Designing a minibinder against a DUF2634 domain-containing protein

A phenylalanine sits in one of this target's loops, with a proline and a leucine just after it, offering a binder an aromatic ring and an oily surface to lean on. The target is a DUF2634 domain-containing protein, possibly just one domain of it, and the binder has 87 residues arranged in helices and strands.

Target sequence: MANITVLALDPQTGDLCFDANGMLMLREDAEAIAQNVRNNLLTWKGEFPLNTDHGTDWERVVQQPRSEAVDEADSVVRSSIFQEPYVQEISSLSMTADGRALGVEFSGVLYNGETIRVEVNTGG

Starting binder: SLLWLAGGNGLNAVARPRDGDRQVVVLEARVDKDEDEVRRFIRYLRFVFDNLKRNPRLKNKDVSYEVEYDDENKTVTVRLTLVKKAQ

Structure prediction before any mutation:
């Protein structure tokens, strides 16, 4: 598995993170992949103008009746997680309705054997 | 929202040797739009990065950027350079 580096984002604010010298903070490898999955889940498909396939098809979820929304969300969330090519398998995936949003908890195994965990509220 | 600036769209940030005073970050994204649409969005990216230069967290840095579009490979590249101001 190749080394992966991305800009670090604050998971609470979505803002760029800076180190003690005021330079841009980076995340690497498992932390980078976890951030990428989090970003995929928080991005509505179509929201990124340069690549409209990027993100999660939340529009498809909100079109469903409430009784079917969680099942549809399961499908689109799994597809979104696997947009990240370094995720080998999903160890657990749990979704909880939270008002108009879904809480998503995901754990997975990367191709290098490391594990990641991601929590987000989105979808609604 | 700046989520797509640090996204996992196959983006690679290439770490450059850092001399304490200088950082270079290269961001790359694959695109699925035609050249005219991409270049219109690049004008928006320039606006976004111009606003980043005014971020209070960067007041002691000189921030520059270059945006490149390779239509043959359908790739947009942004090169950010941060240089600590002399004080």

All structures and outcomes here come from prediction rather than measurement, so real binding may differ. Each design adds mutations to the baseline, the best binder so far. Mutated residues always belong to the binder, and their partners to the target.

1. Problem: What does Leu5Gln/Lys33Phe/Leu82Gln do to the starting binder? Leu82 rests on target Met23 and Leu24, while Leu5 grazes target Leu7 and Lys33 brushes target Pro49, Leu50 and Thr52. Solution: Computed binding goes down sharply, and the binder can no longer be placed with confidence. Swapping two leucines for polar glutamines may remove useful nonpolar surface, but no one mutation can be blamed.

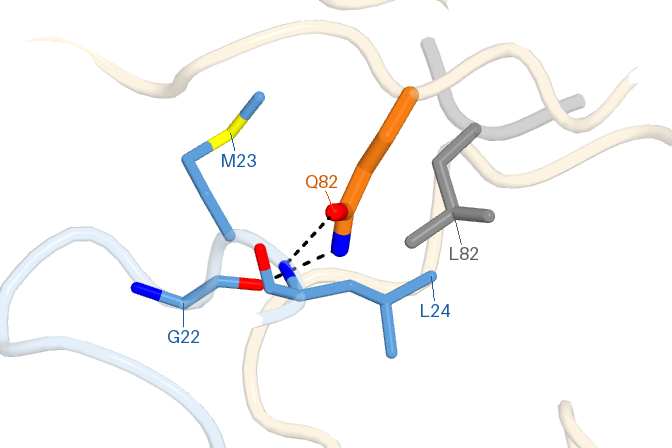
Leu82Gln beside target Gly22, Met23 and Leu24, with the old side chain gray, the new one orange and target residues blue. Each close-up shows one of several predicted models, with close polar atoms joined by dashes; a bond that most other predictions lack is treated as absent in the text.

2. Problem: How does Arg18Tyr/Arg22Ala/Leu82Met fare? Arg18 forms a salt bridge with target Asp19, Arg22 just reaches target Met23, and Leu82 lies against target Met23 and Leu24. Solution: Predicted binding is about the same, so the baseline stays. Tyr18 hydrogen-bonds to target Asp19 and Asn21 and leans on Met23, perhaps making up for the salt bridge. Ala22 has no lasting partner, and Met82 covers the same patch as leucine.

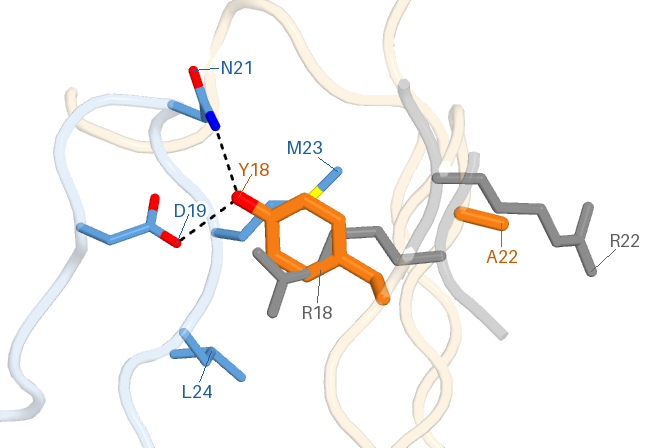
Arg18Tyr/Arg22Ala with target Asp19, Asn21, Met23 and Leu24.

3. Problem: What about Ser1Arg/Val76Ala/Leu82Val? Ser1 has no regular partner, Val76 sits on target Leu50, and Leu82 on target Met23 and Leu24. Solution: The calculation shows no real preference, and the mutations are dropped. Val82 retains both partners, suggesting that a smaller hydrophobic residue suffices here. Ala76 only skims target Leu50, as Arg1 does target Thr13 and Gly14.

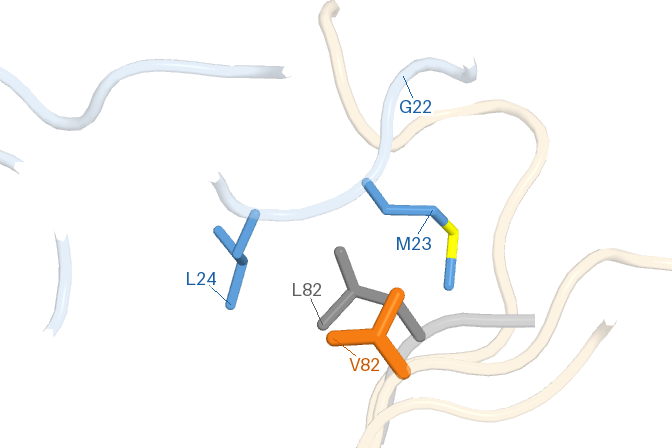
Leu82Val next to target Gly22, Met23 and Leu24.

4. Problem: What is the effect of Leu3Arg/Ala13Val/Asn55His? Leu3, in the first helix, touches target Leu42, and Asn55 has no settled contact. Ala13, in the first strand, makes a backbone hydrogen bond with target Thr5 and rests on Val6. Solution: Computed binding goes up, and this becomes the baseline. Arg3 stretches across target Leu9, Gly14, Asn39 and Leu42, with a backbone hydrogen bond to Asn39. Val13 keeps the strand pairing and adds packing on target Thr5, and His55 meets target Phe18. Elsewhere, binder Arg16 gains a salt bridge to target Glu28. Broader coverage probably explains the gain, though the credit cannot be divided.

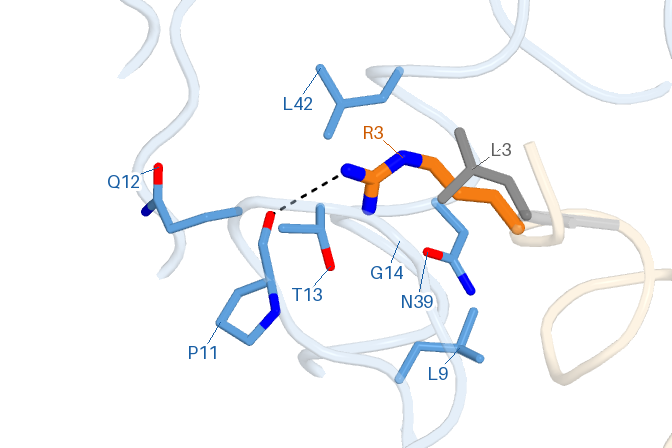
Leu3Arg among target Leu9, Gly14, Asn39 and Leu42.

5. Problem: How does Lys61Tyr compare? Lys61 hydrogen-bonds to the backbone of target Asn21 and Gly22 and lies along Gly22 and Met23. Solution: This mutation is expected to hurt, and lysine stays. Tyr61 preserves the packing and the bond to target Asn21 but loses the one to Gly22, while binder Val13 loses its backbone pairing with target Thr5. A flexible, positively charged side chain probably suits this loop's backbone oxygens better than a rigid ring.

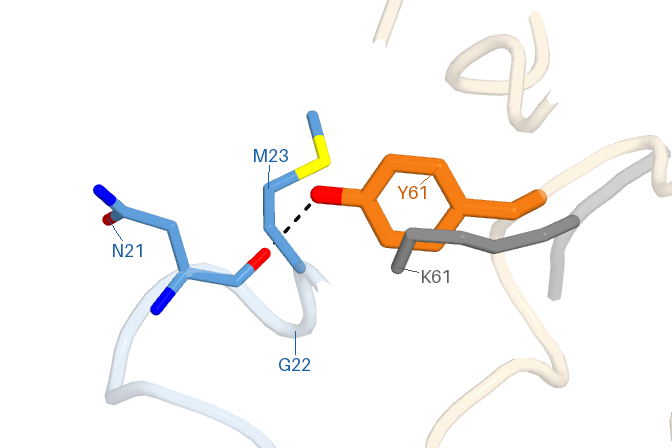
Lys61Tyr at target Asn21, Gly22 and Met23.

6. Problem: What happens when Arg16Glu reverses a charge? Arg16 lies on target Leu26 and pairs with target Glu28. Solution: The predicted effect is negative, so the baseline is unchanged. Glu16 holds on to neither partner. The likely reason is that it brings a negative charge toward the target's own glutamate, turning attraction into repulsion.

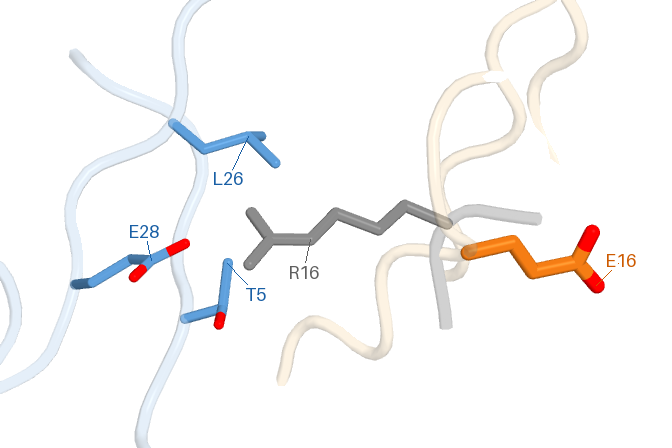
Arg16Glu near target Thr5, Leu26 and Glu28.

7. Problem: Where does Arg3His/Gln23Ile/Tyr44Phe lead? Arg3 spans target Leu9, Gly14, Asn39 and Leu42. Gln23 lies on target Met23 and Leu24 and hydrogen-bonds to the Leu24 backbone, while Tyr44 has no consistent partner. Solution: The design is strongly disfavored by the calculation, which finds no reliable binding position. Histidine lacks arginine's reach, and isoleucine cannot make glutamine's side-chain hydrogen bond. Either could matter, but the three changes are not separated here.

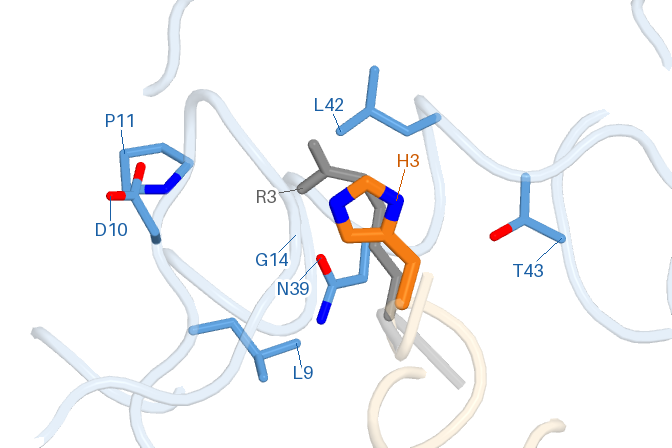
Arg3His with target Leu9, Gly14, Asn39, Leu42 and Thr43.

8. Problem: What comes of Gly8Glu/Lys33Phe/Arg57Met? The Gly8 backbone hydrogen-bonds to target Asn36, Lys33 grazes target Leu50, and Arg57 rests against target Phe18. Solution: Computed binding holds about level, and the baseline stands. Glu8 finds no lasting partner, and Phe33 is as peripheral as lysine was. Met57 still lies on target Phe18, suggesting that this contact needs a long side chain more than a charge.

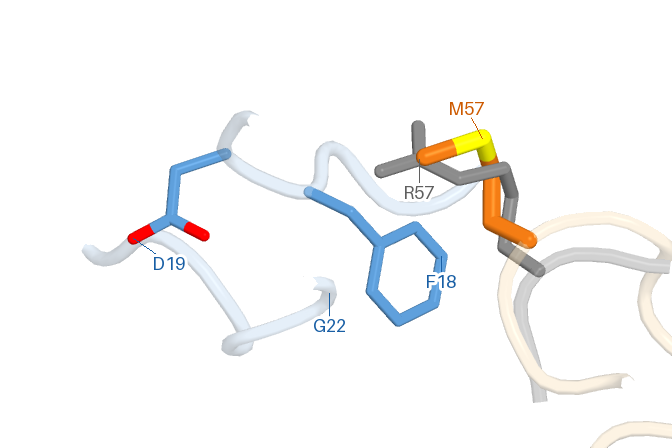
Arg57Met beside target Phe18, Asp19 and Gly22.

9. Problem: How does the binder respond to Trp4Tyr/Gly8Leu/Leu52Ile? Trp4 leans on target Phe48, Gly8 bonds through its backbone to target Asn36, and Leu52 touches target Leu16. Solution: It is expected to be a stronger binder, and all three mutations enter the baseline. The pose shifts: Leu8 meets target Leu7, Ile52 stays on target Leu16, and Tyr4 has no steady partner. Binder Leu5 now reaches target Leu9, and Arg3 trades its packing on target Asn39 and Leu42 for a salt bridge with Glu47. The first helix may fit the target's leucines better this way, although no mutation is tested alone.

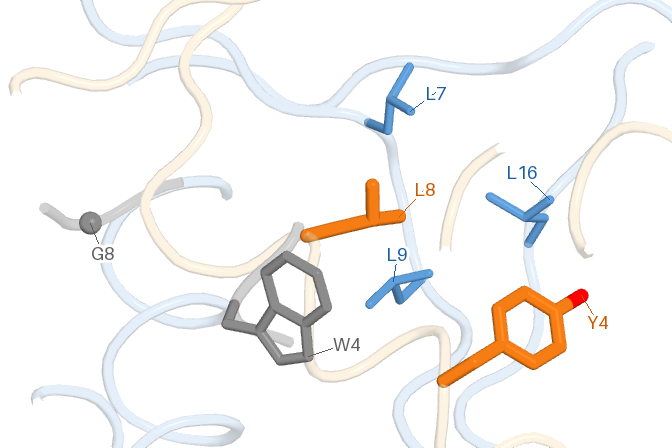
Gly8Leu/Trp4Tyr with target Leu7, Leu9 and Leu16, the old binder overlaid on the new pose.

10. Problem: What does Leu27Phe change? Leu27, in the second strand, sits against target Leu7. Solution: Very little happens to predicted binding, and leucine is retained. Phe27 touches the same target leucine without finding another partner, so the larger ring seems to fit but add nothing.

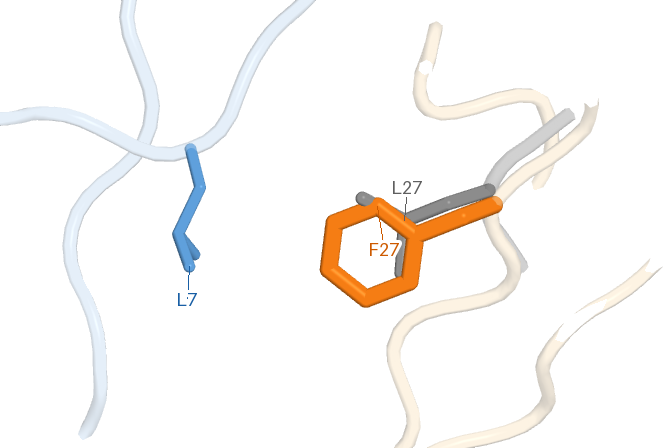
Leu27Phe against target Leu7.

11. Problem: Does side-chain branching matter in Leu8Ile? Leu8 contacts target Leu7. Solution: The predicted effect is neutral, and Leu8 remains. Ile8 is modelled against quite different target residues, Asn51, Asp53, His54 and Gln83, while binder Leu5 leaves target Leu9 and Asp15. The first helix may have more than one comparable way to sit.

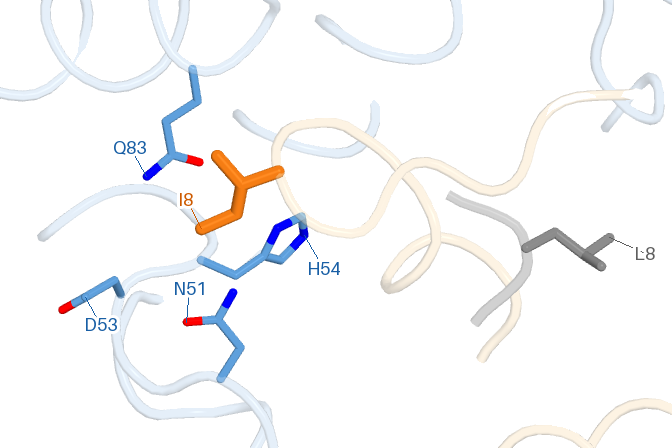
Leu8Ile with target Asn51, Asp53, His54 and Gln83, the old binder overlaid on the new pose.

12. Problem: How does Asn12Gly/Arg16Met/Val25Gly turn out? Asn12 skims target Ile4, Thr5 and Val6, Arg16 engages target Leu26 and Glu28, and Val25 grazes target Leu7. Solution: The calculation rates it about even with the baseline, which stays. The glycines contribute little contact, but Met16 spreads over target Leu7, Leu24 and Leu26. That hydrophobic packing may offset the missing salt bridge.

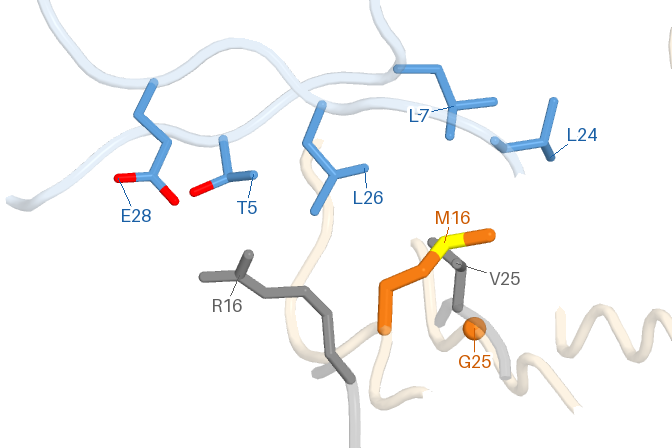
Arg16Met/Val25Gly near target Leu7, Leu24, Leu26 and Glu28.

13. Problem: What follows from Phe41Asp/Val76Ile/Leu82Ile? Phe41 touches target Asn51, Val76 now has no regular partner, and Leu82 covers target Met23 and Leu24. Solution: Computed binding barely moves, and nothing is carried forward. Asp41 lies against target Leu50, Ile76 stays off the interface, and Ile82 keeps leucine's partners, again fitting a loose hydrophobic preference. The contacts do not explain why losing the aromatic ring at 41 is tolerated.

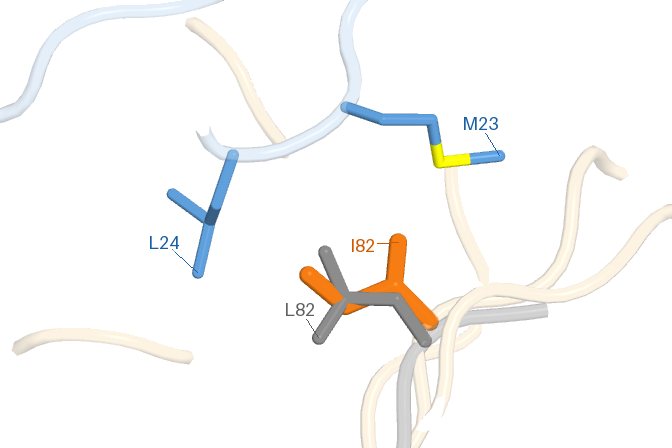
Leu82Ile beside target Met23 and Leu24.

14. Problem: What does Leu5His/Arg16Ala/Leu80Asn do? Leu5 nestles against target Leu9, Asp15 and Leu16, Arg16 meets target Leu26 and Glu28, and Leu80 brushes target Leu24. Solution: No clear change in binding is predicted, so the baseline holds. His5 moves to target Asn39, Leu42 and Thr43, while binder Tyr4 takes over target Leu9 and Leu16, perhaps compensating. Ala16 and Asn80 make only glancing contact, so the salt bridge at 16 appears dispensable here.

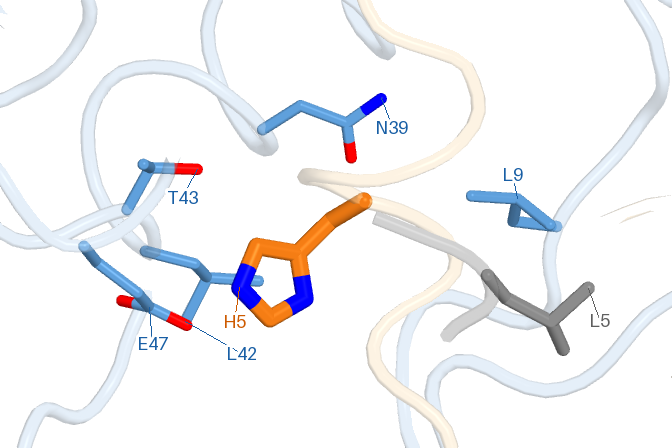
Leu5His with target Leu9, Asn39, Leu42 and Thr43, the old binder overlaid on the new pose.

15. Problem: And Arg16Phe/Lys33Glu/Leu82Met? Arg16 lies on target Leu26 and pairs with Glu28, Lys33 now pairs with target Asp53, and Leu82 touches target Met23 and Leu24. Solution: The calculation again finds a rough tie, and the baseline is kept. Phe16 retains target Leu26, Met82 retains target Leu24, and Glu33 has no stable partner. Both salt bridges disappear, though a new one between binder Arg18 and target Asp19 may soften the loss.

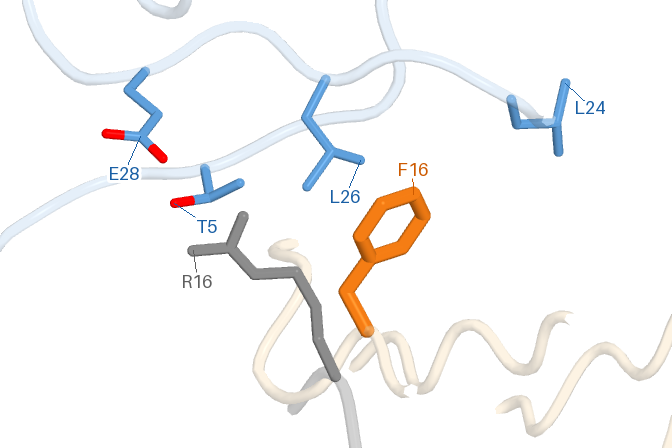
Arg16Phe near target Leu24, Leu26 and Glu28.

16. Problem: What does removing a hydroxyl with Tyr44Phe do? In the current pose, Tyr44 of the second helix lies against target Phe48, Leu50 and Asn51. Solution: The predicted effect is positive, and Phe44 joins the baseline. Its partners are unchanged, so the contacts alone do not explain the gain. A plain ring may suit this largely nonpolar patch by sparing the cost of burying a hydroxyl. The same mutation appears in design 7, but with two others and on an earlier baseline.

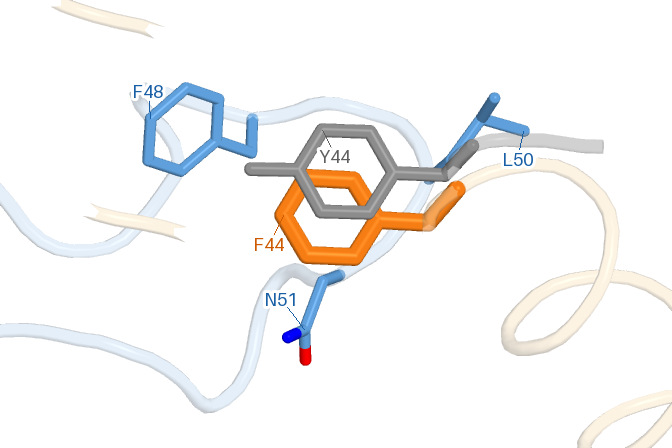
Tyr44Phe against target Phe48, Leu50 and Asn51.

17. Problem: How does Leu2Phe/Leu58Arg/Leu82Gln perform? Leu2 touches target Asp15, Leu58 rests on target Phe18, and Leu82 on target Met23 and Leu24. Solution: This is expected to be a weaker binder and is set aside. Phe2 adds target Leu9 and Leu16, Arg58 stays on Phe18, and Gln82 gains hydrogen bonds to the backbone of target Gly22 and Leu24. However, binder Leu5, Ala6 and Leu8 lose contact with target Leu16, Phe48 and Leu7, respectively. A displaced first helix, or polar groups on nonpolar patches, could outweigh the new bonds.

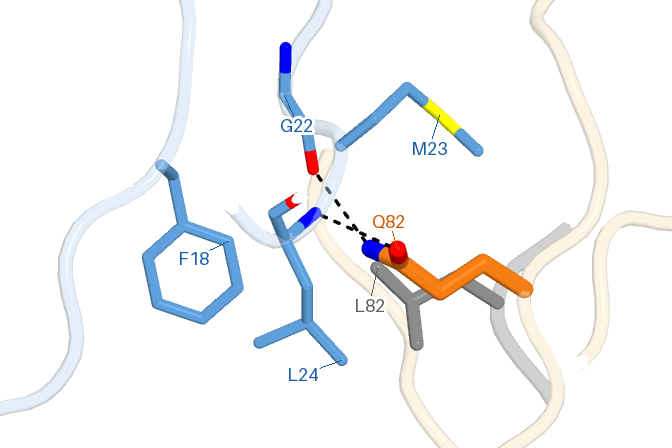
Leu82Gln with target Phe18, Gly22, Met23 and Leu24, the old binder overlaid on the new pose.

18. Problem: What results from Leu2Phe/Asn9Arg/Val76Ile? Leu2 meets target Asp15, and Val76 has no regular partner. Asn9 hydrogen-bonds to the backbone of target Asn36 and rests on Asn36 and His54. Solution: Computed binding goes down, leaving the baseline in place. Arg9 loses asparagine's contacts, and Ile76 makes none. Phe2 again covers target Leu9, Asp15 and Leu16, while binder Leu5 loses the first two and Arg3 loses its salt bridge to target Glu47. The ring may crowd out Leu5, but the change at 9 is an equally plausible cause.

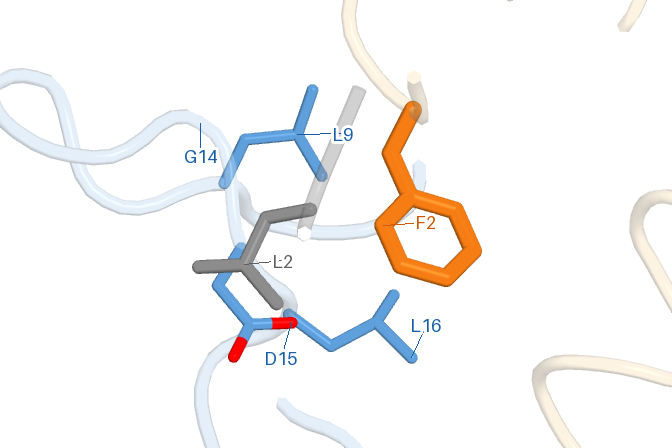
Leu2Phe with target Leu9, Asp15 and Leu16, the old binder overlaid on the new pose.

19. Problem: Does Asp21Gly make a difference? Asp21, in a binder loop, only brushes target Met23. Solution: Predicted binding is essentially unchanged, and aspartate stays. Gly21 has no lasting contact, as might be expected for a position at the rim of the interface.

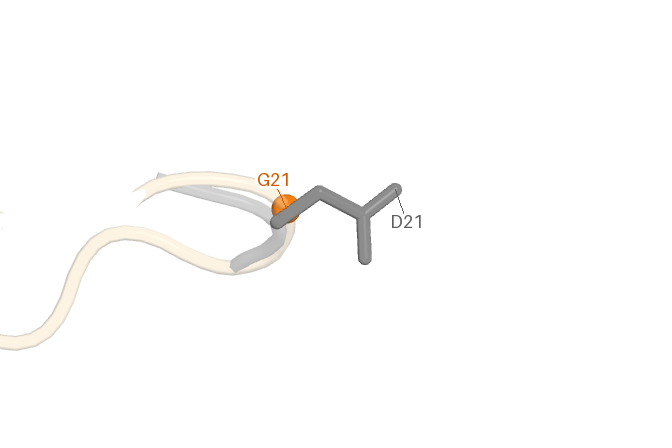
Asp21Gly, with no target residue close enough to be drawn.

The best binder overall is design 16, which carries Leu3Arg/Trp4Tyr/Gly8Leu/Ala13Val/Tyr44Phe/Leu52Ile/Asn55His. The calculation favors it by a wide margin over the start and models its interface with confidence.

Final binder: SLRYLAGLNGLNVVARPRDGDRQVVVLEARVDKDEDEVRRFIRFLRFVFDNIKRHPRLKNKDVSYEVEYDDENKTVTVRLTLVKKAQ

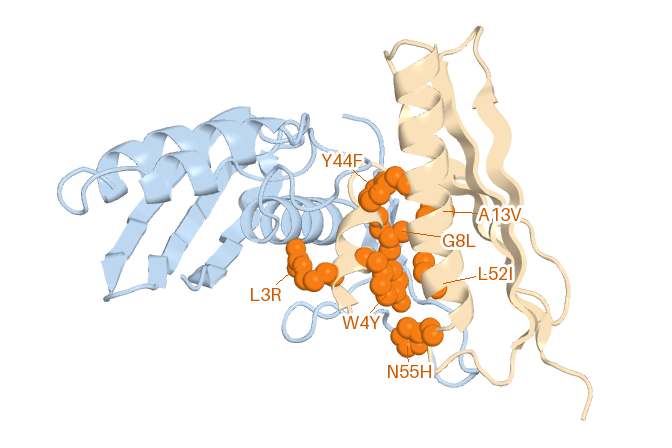
The whole final complex, with the target pale blue, the binder pale orange and side chains that differ from the start as orange spheres.

So what does this target want? The predictions favor hydrophobic coverage of several patches. Binder Phe44 lies on target Phe48, Leu50 and Asn51, and its advantage over tyrosine is the only gain traced to a single mutation. Binder Leu8 and Leu27 cover target Leu7, Leu5 and Ile52 meet target Leu16, and His55, Arg57 and Leu58 gather around target Phe18. At binder position 82, facing target Met23 and Leu24, leucine, methionine, valine and isoleucine all appear acceptable.

Around these patches, the favored design places polar anchors. Binder Val13 pairs its backbone with target Thr5, and Arg3 reaches target Glu47. Binder Asn9, Gln23 and Lys61 hydrogen-bond to the target backbone at Asn36, Leu24 and Gly22, respectively. Arg16 pairs with target Glu28, though designs with uncharged residues there fare about as well.

The clearest things to avoid in the binder, according to the predictions, are glutamate at 16 and tyrosine at 61. Phenylalanine at 2, glutamine at 82 and replacements of Arg3, Asn9 or Gln23 are also suspect, but they occur only alongside other mutations.